Q: What surface of the target does this binder cover?

A: The target is a colicin E3-like ribonuclease domain-containing protein from Mycobacteriales. The modelled site is mostly loops, with some helix and strand, and mixes acidic and hydrophobic side chains. All structures and binding outcomes here are computed, not measured.

Q: The target sequence is: MTYTPLPRDSPFLAGLERVSRNGGPHRFRDDDYIYEYDPTHGGELEIYNRQGYHRGVANVMTGEVIKPAVKGRRIDV

The starting binder, a nanobody numbered sequentially along its chain, is: QVQLVESGGGLVQAGGSLRLSCAASGFTKSSPVMAWYRQAPGKEREWVAAISLRNNVAKYADSVKGRFTISRDNAKNTVYLQMNSLKPEDTAVYYCYVFREGQYWGQGTQVTVSA

Predicted starting complex, target first:
């Protein structure tokens, strides 16, 4: 299992607001979505809508959706 | 209406250079990143380069590092891809990409590199 640390200079992440949190995955947001960094699988972003429902998985460098939404996957917002 | 318009494609000999442009318009907010992808016939679309419009940090796919340079016009939402030392395997349709309030793709511009 490969662990990939949060990239320090991702062009996509540089445009997002970092969410301060006490524990848990690194979280970012824009006006439309919440993104959580997953260091497994070479590093990916989990995308959630503003209500916390999963909307897909994105390329950490570009934001391209590379995997579809997983039904029932959600986060606390 | 959101539009991404690519230009600058064409036919070039191996070892040659081309400069692609992508002009973005119609966004209600500045796009934080713009990227280039490419798709060769019969292959999956692949990421080539991305640049942050916030701080100009650029990243490249391994296959193009040292040969391609992504840059932007500070006055406009326009990015460029300078492609040097072109190889036949660089032949593809090149797409501009923006993730802002959704995923947006340009129509593509053909780049053909002859041996």
């Amino acid at each position: 299992m490969t662990y990939t640390p949060l990239p320090r200079d991702s062009p996509f992440l540089a445009g997002l607001e970092r969410v301060s949190r006490n524990g848990g995955p690194h979280r970012f947001r824009d006006d439309d979505y919440i993104y959580e960094y997953d260091p497994t699988h070479g590093g990916e972003l989990e995308i959630y809508n503003r209500q916390g429902y999963h909307r897909g998985v994105a390329n950490v460098m570009t934001g391209e959706v590379i995997k579809p939404a997983v039904k029932g996957r959600r986060i606390d917002v | 209406q959101v539009q991404l318009v690519e230009s600058g494609g064409g036919l070039v000999q191996a070892g040659g250079s081309l400069r692609l442009s992508c002009a973005a318009s119609g966004f209600t907010k500045s796009s934080p990143v713009m990227a280039w992808y490419r798709q060769a016939p019969g292959k999956e679309r692949e990421w080539v380069a991305a640049i942050s419009l916030r701080n100009n940090v650029a990243k490249y796919a391994d296959s193009v590092k040292g040969r391609f340079t992504i840059s932007r016009d500070n006055a406009k939402n326009t990015v460029y891809l300078q492609m040097n030392s072109l190889k036949p395997e660089d032949t593809a349709v090149y797409y501009c990409y923006v993730f802002r309030e959704g995923q947006y793709w340009g129509q593509g511009t053909q780049v053909t590199v002859s041996a």

Is the first trial, V33K+A50L, predicted to improve affinity?

A: No, predicted affinity drops. Both mutations enlarge small binder side chains, in CDR1 and CDR2 respectively. Neither this variant nor the start has a reliable pose, so contacts cannot explain the drop. The start remains the reference, the best design so far.

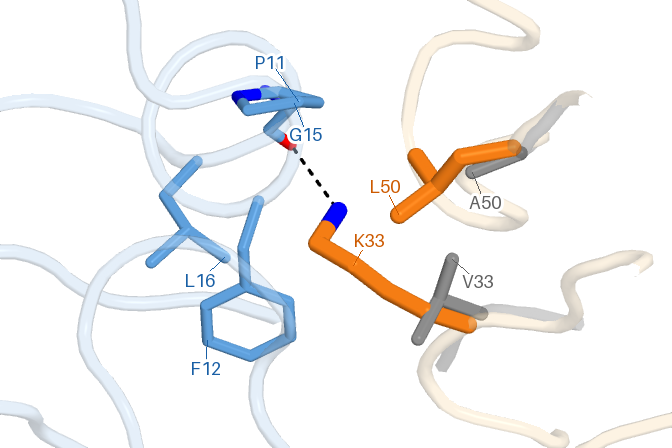
V33K+A50L near target P11, F12 and L16, with the old binder laid onto the new pose, old side chains gray, new ones orange and target residues blue. Each close-up shows one of several predicted models, with close polar atoms joined by dashes; some don't hold up in repeat predictions, and the text doesn't count them.

Q: Should I expect S52D to leave binding intact, or change it?

A: Expect a change for the worse. A small CDR2 hydroxyl gives way to a negative charge, but the pose stays too uncertain to show why that hurts.

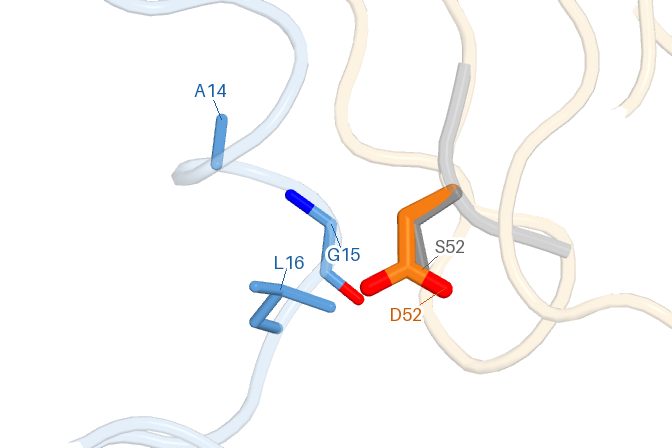
S52D near target A14, G15 and L16, with the old binder laid onto the new pose.

Q: Does S52I bring stronger binding than the reference?

A: No, predicted binding weakens, again without a dependable pose. Since charged and hydrophobic replacements both lose, serine's small size may matter.

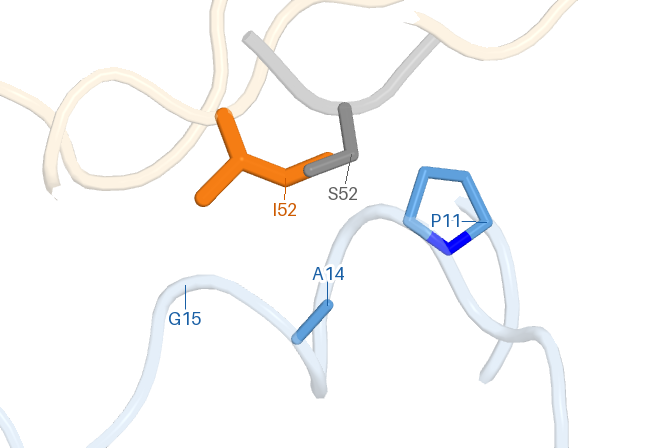
S52I near target P11, A14 and G15.

Q: What is the expected outcome of R54Q?

A: Probably unchanged binding. It removes a positive charge from CDR2, and the binder's placement remains unresolved.

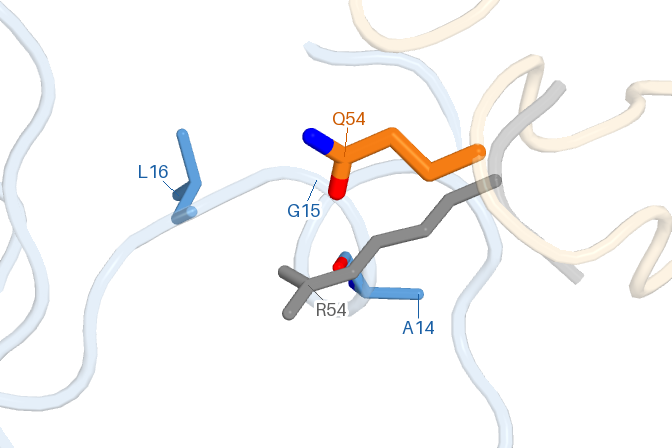
R54Q near target A14, G15 and L16.

Q: Does Q103R improve affinity?

A: No, predicted affinity is steady. Adding positive charge to CDR3 does not settle the pose either.

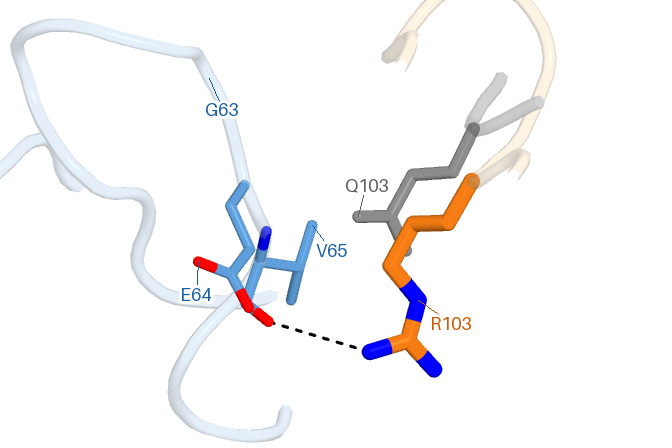
Q103R near target G63, E64 and V65.

Q: Should I expect N55I to change binding?

A: Expect it to stay about the same. This CDR2 position turns from polar to hydrophobic, with no trustworthy contacts to compare.

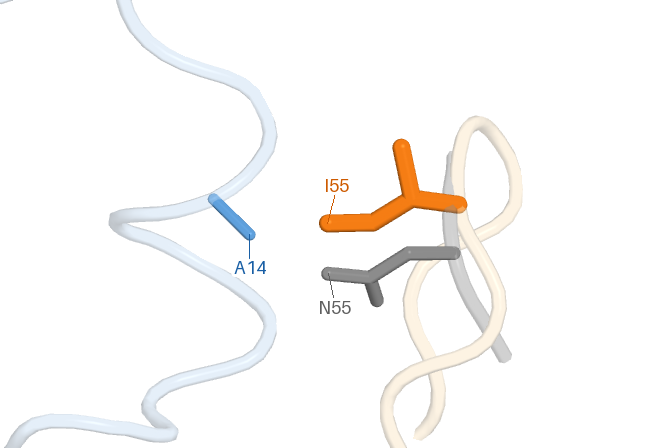
N55I near target A14.

Q: Does V33L+Q103D strengthen binding?

A: No, modelled binding weakens. CDR1 gains bulk and CDR3 a negative charge, but the pose is uncertain and their effects cannot be separated. The reference is still the start.

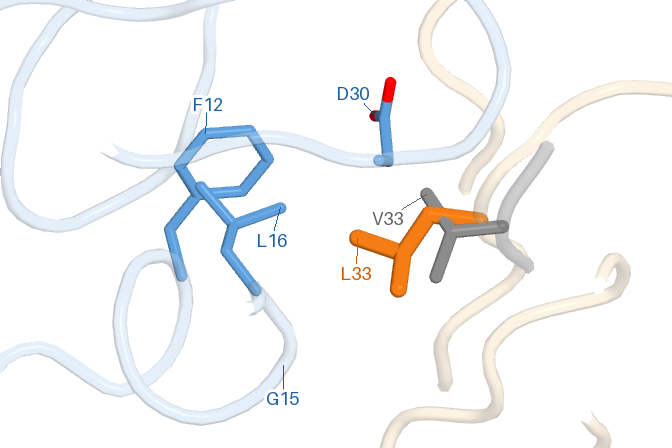
V33L near target F12, G15, L16 and D30, with the old binder laid onto the new pose.

Q: What is the expected outcome of V57L+Y97H?

A: Probably improved binding, and a credible pose emerges. In CDR2, L57 lies against target D9, S10 and P11, while H97 in CDR3 rests on target E64. Leucine's longer reach and histidine's smaller polar ring may suit these spots, though this trial cannot divide the credit. Both mutations enter the reference.

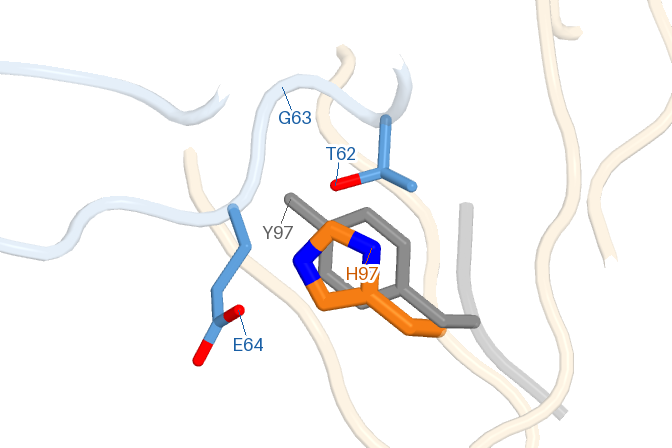
Y97H near target T62, G63 and E64.

Q: Does A35L+K59I improve affinity?

A: No, predicted affinity drops sharply, and the pose becomes unreliable. In the reference, A35 in CDR1 sits against target T62, and K59 in CDR2 touches target P11 and forms a salt bridge with D9. Leucine may crowd the first site, and isoleucine cannot make the salt bridge. Either could be responsible.

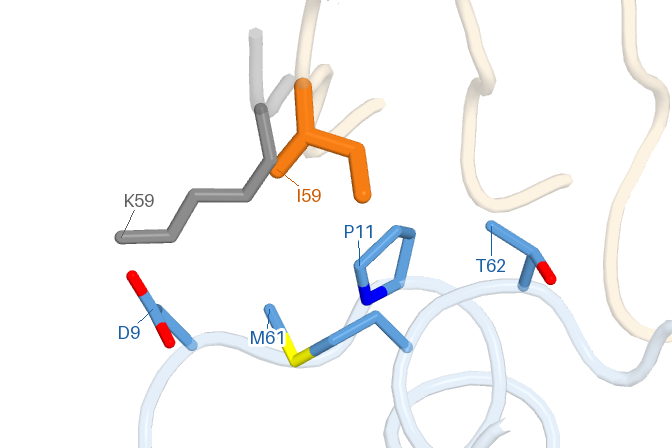
K59I near target D9, P11, M61 and T62.

Q: Should I expect K29S to leave binding intact?

A: Expect a change for the worse. K29 in CDR1 leans on target D31, which serine hardly reaches. A long, positive side chain likely suits that acidic residue better.

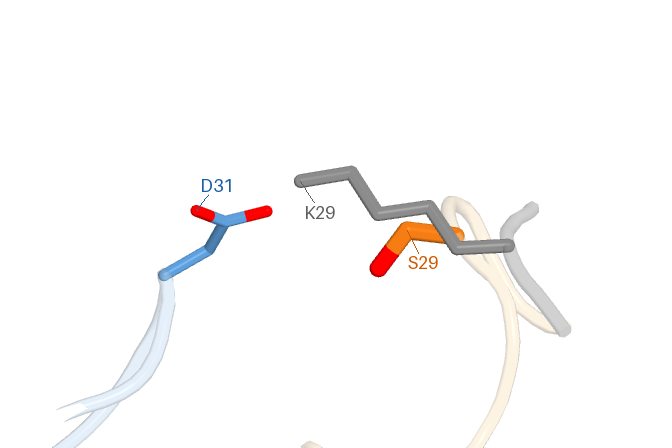
K29S near target D31.

Q: Does E101G strengthen binding?

A: Yes, stronger binding is predicted. E101 in CDR3 holds a negative charge close to target D32. Glycine removes it and makes a backbone hydrogen bond to target Y33. Relief of repulsion is a plausible cause, perhaps helped by glycine's flexibility. This becomes the reference.

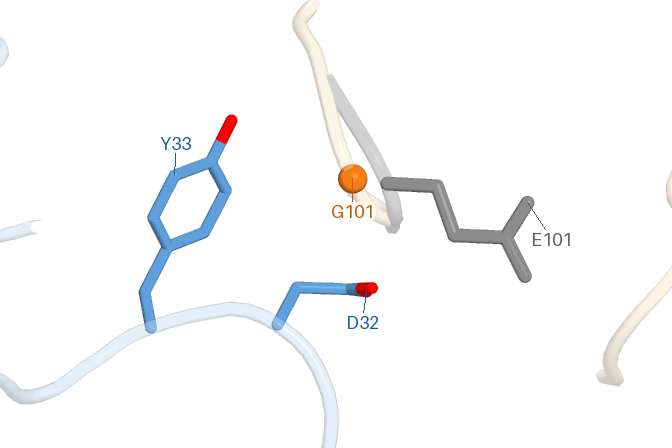
E101G near target D32 and Y33.

Q: What is the expected outcome of the reversion H97Y?

A: Probably diminished binding. Histidine touches target E64, whereas tyrosine spreads over T62, G63 and E64 and hydrogen-bonds to the backbone of the latter two. Binder K59 also gains target M61, but binder F99 loses target I47. The larger ring may disturb F99's seating, at a cost the added contacts do not repay. H97 stays.

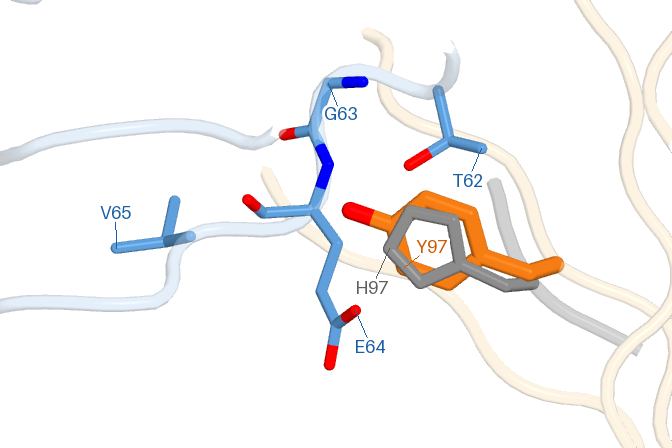
H97Y near target T62, G63, E64 and V65.

Q: Does S52T+Q103I improve affinity?

A: No, predicted affinity falls steeply, and no dependable pose remains. In the reference, S52 nestles against target P11, while Q103 lies along target E64 and V65 and hydrogen-bonds to the V65 backbone. Threonine adds a branch, and isoleucine has no side-chain hydrogen bonding. The trial does not isolate either effect.

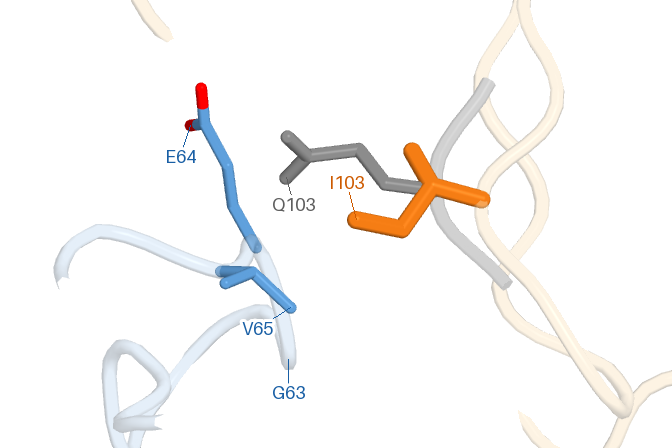
Q103I near target G63, E64 and V65.

Q: Should I expect H97Y+G101P to change binding?

A: Expect a change for the worse. Tyrosine extends from target E64 to T62, bonding to both backbones. Proline, which has no backbone NH, touches target D32 and lacks glycine's bond to Y33. Elsewhere, binder P32, V33 and W47 gain contacts, while A35, L57 and F99 lose target T62, P11 and Y33 respectively. Since H97Y loses on its own, proline's share is unclear.

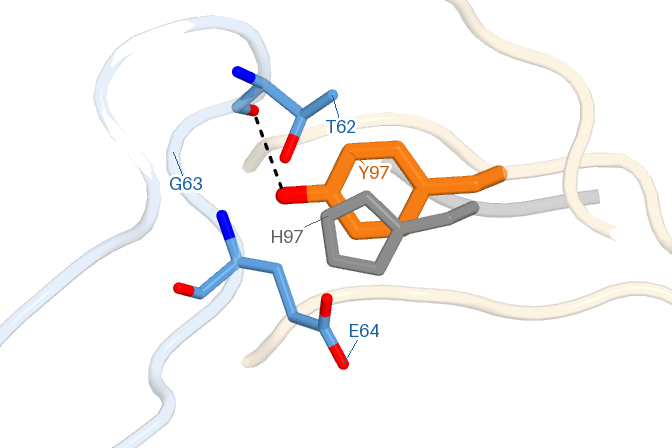
H97Y near target T62, G63 and E64.

Q: Does I51M strengthen binding?

A: No, predicted binding about matches the reference. Both side chains only graze target P11, so this CDR2 position probably contributes little directly. I51 stays.

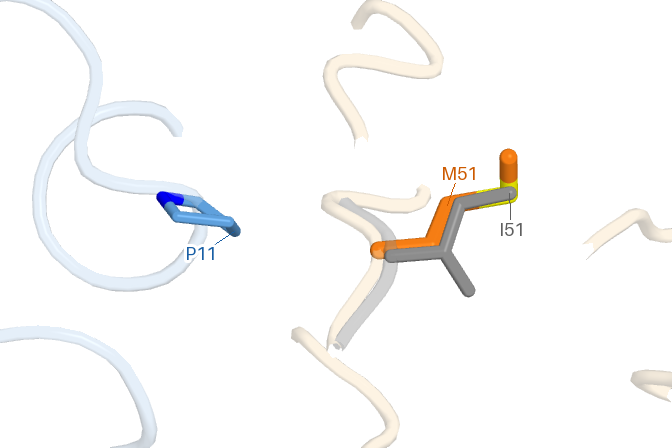
I51M near target P11.

Q: What is the expected outcome of S52P?

A: Probably diminished binding. Proline keeps serine's contact with target P11, but binder L57 comes away from target D9 and P11, and binder A35 from target T62. The rigid ring may shift CDR2. Together with the aspartate and isoleucine results, this suggests a site with little tolerance for anything larger than serine.

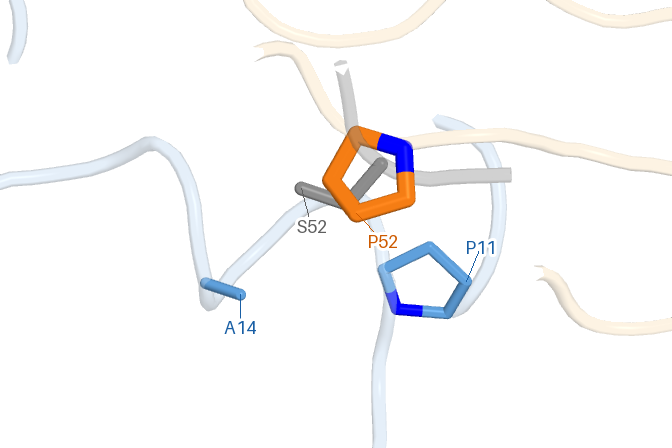
S52P near target P11 and A14.

Q: Does V33A improve affinity?

A: Yes, predicted affinity improves. Alanine keeps valine's contacts with target P11 and F12. Binder P32 now reaches target F12 and L16, and binder K59 reaches M61, although L57 loses P11. A smaller side chain may let CDR1 settle closer. That fits the losses with lysine and leucine here, though each came with another mutation. V33A is kept.

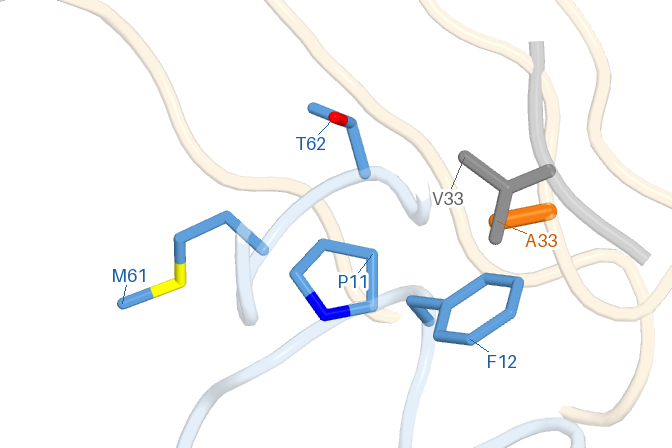
V33A near target P11, F12, M61 and T62.

Q: Which design is best overall?

A: The one carrying V33A+V57L+Y97H+E101G. Its predicted binding is far better than the start's, with moderate confidence in the interface.

Its sequence is: QVQLVESGGGLVQAGGSLRLSCAASGFTKSSPAMAWYRQAPGKEREWVAAISLRNNLAKYADSVKGRFTISRDNAKNTVYLQMNSLKPEDTAVYYCHVFRGGQYWGQGTQVTVSA

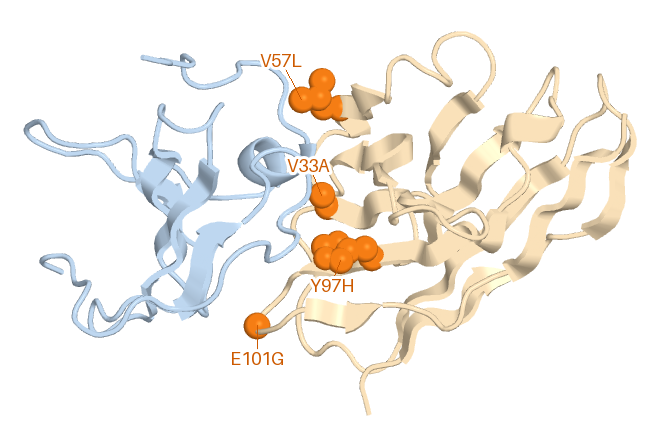
The whole final complex, with the target pale blue, the binder pale orange and side chains that differ from the start as orange spheres.

Q: What does this target want from a binder?

A: The predictions favor small side chains around target P11 and F12, where binder A33, A50 and S52 sit, with P32 alongside. Binder F99 supplies an aromatic ring among target F12, Y33, Y35, I47 and V65, though no trial varies it.

They also favor positive or polar partners for the acidic residues. In the final model, binder K29 pairs with target D31, K59 with D9, R100 with D30 and D32, and framework R45 with E64. Binder H97, Q103 and framework Y37 also meet E64. Of these, only K29 and H97 are supported by single mutations.

The predictions argue against an acid at binder position 101, tyrosine at 97, shortening K29 and enlarging S52. Paired mutations add weaker warnings against bulk at 33, 35 and 50 and against isoleucine at 59 and 103. Extra contacts alone do not ensure better predicted binding.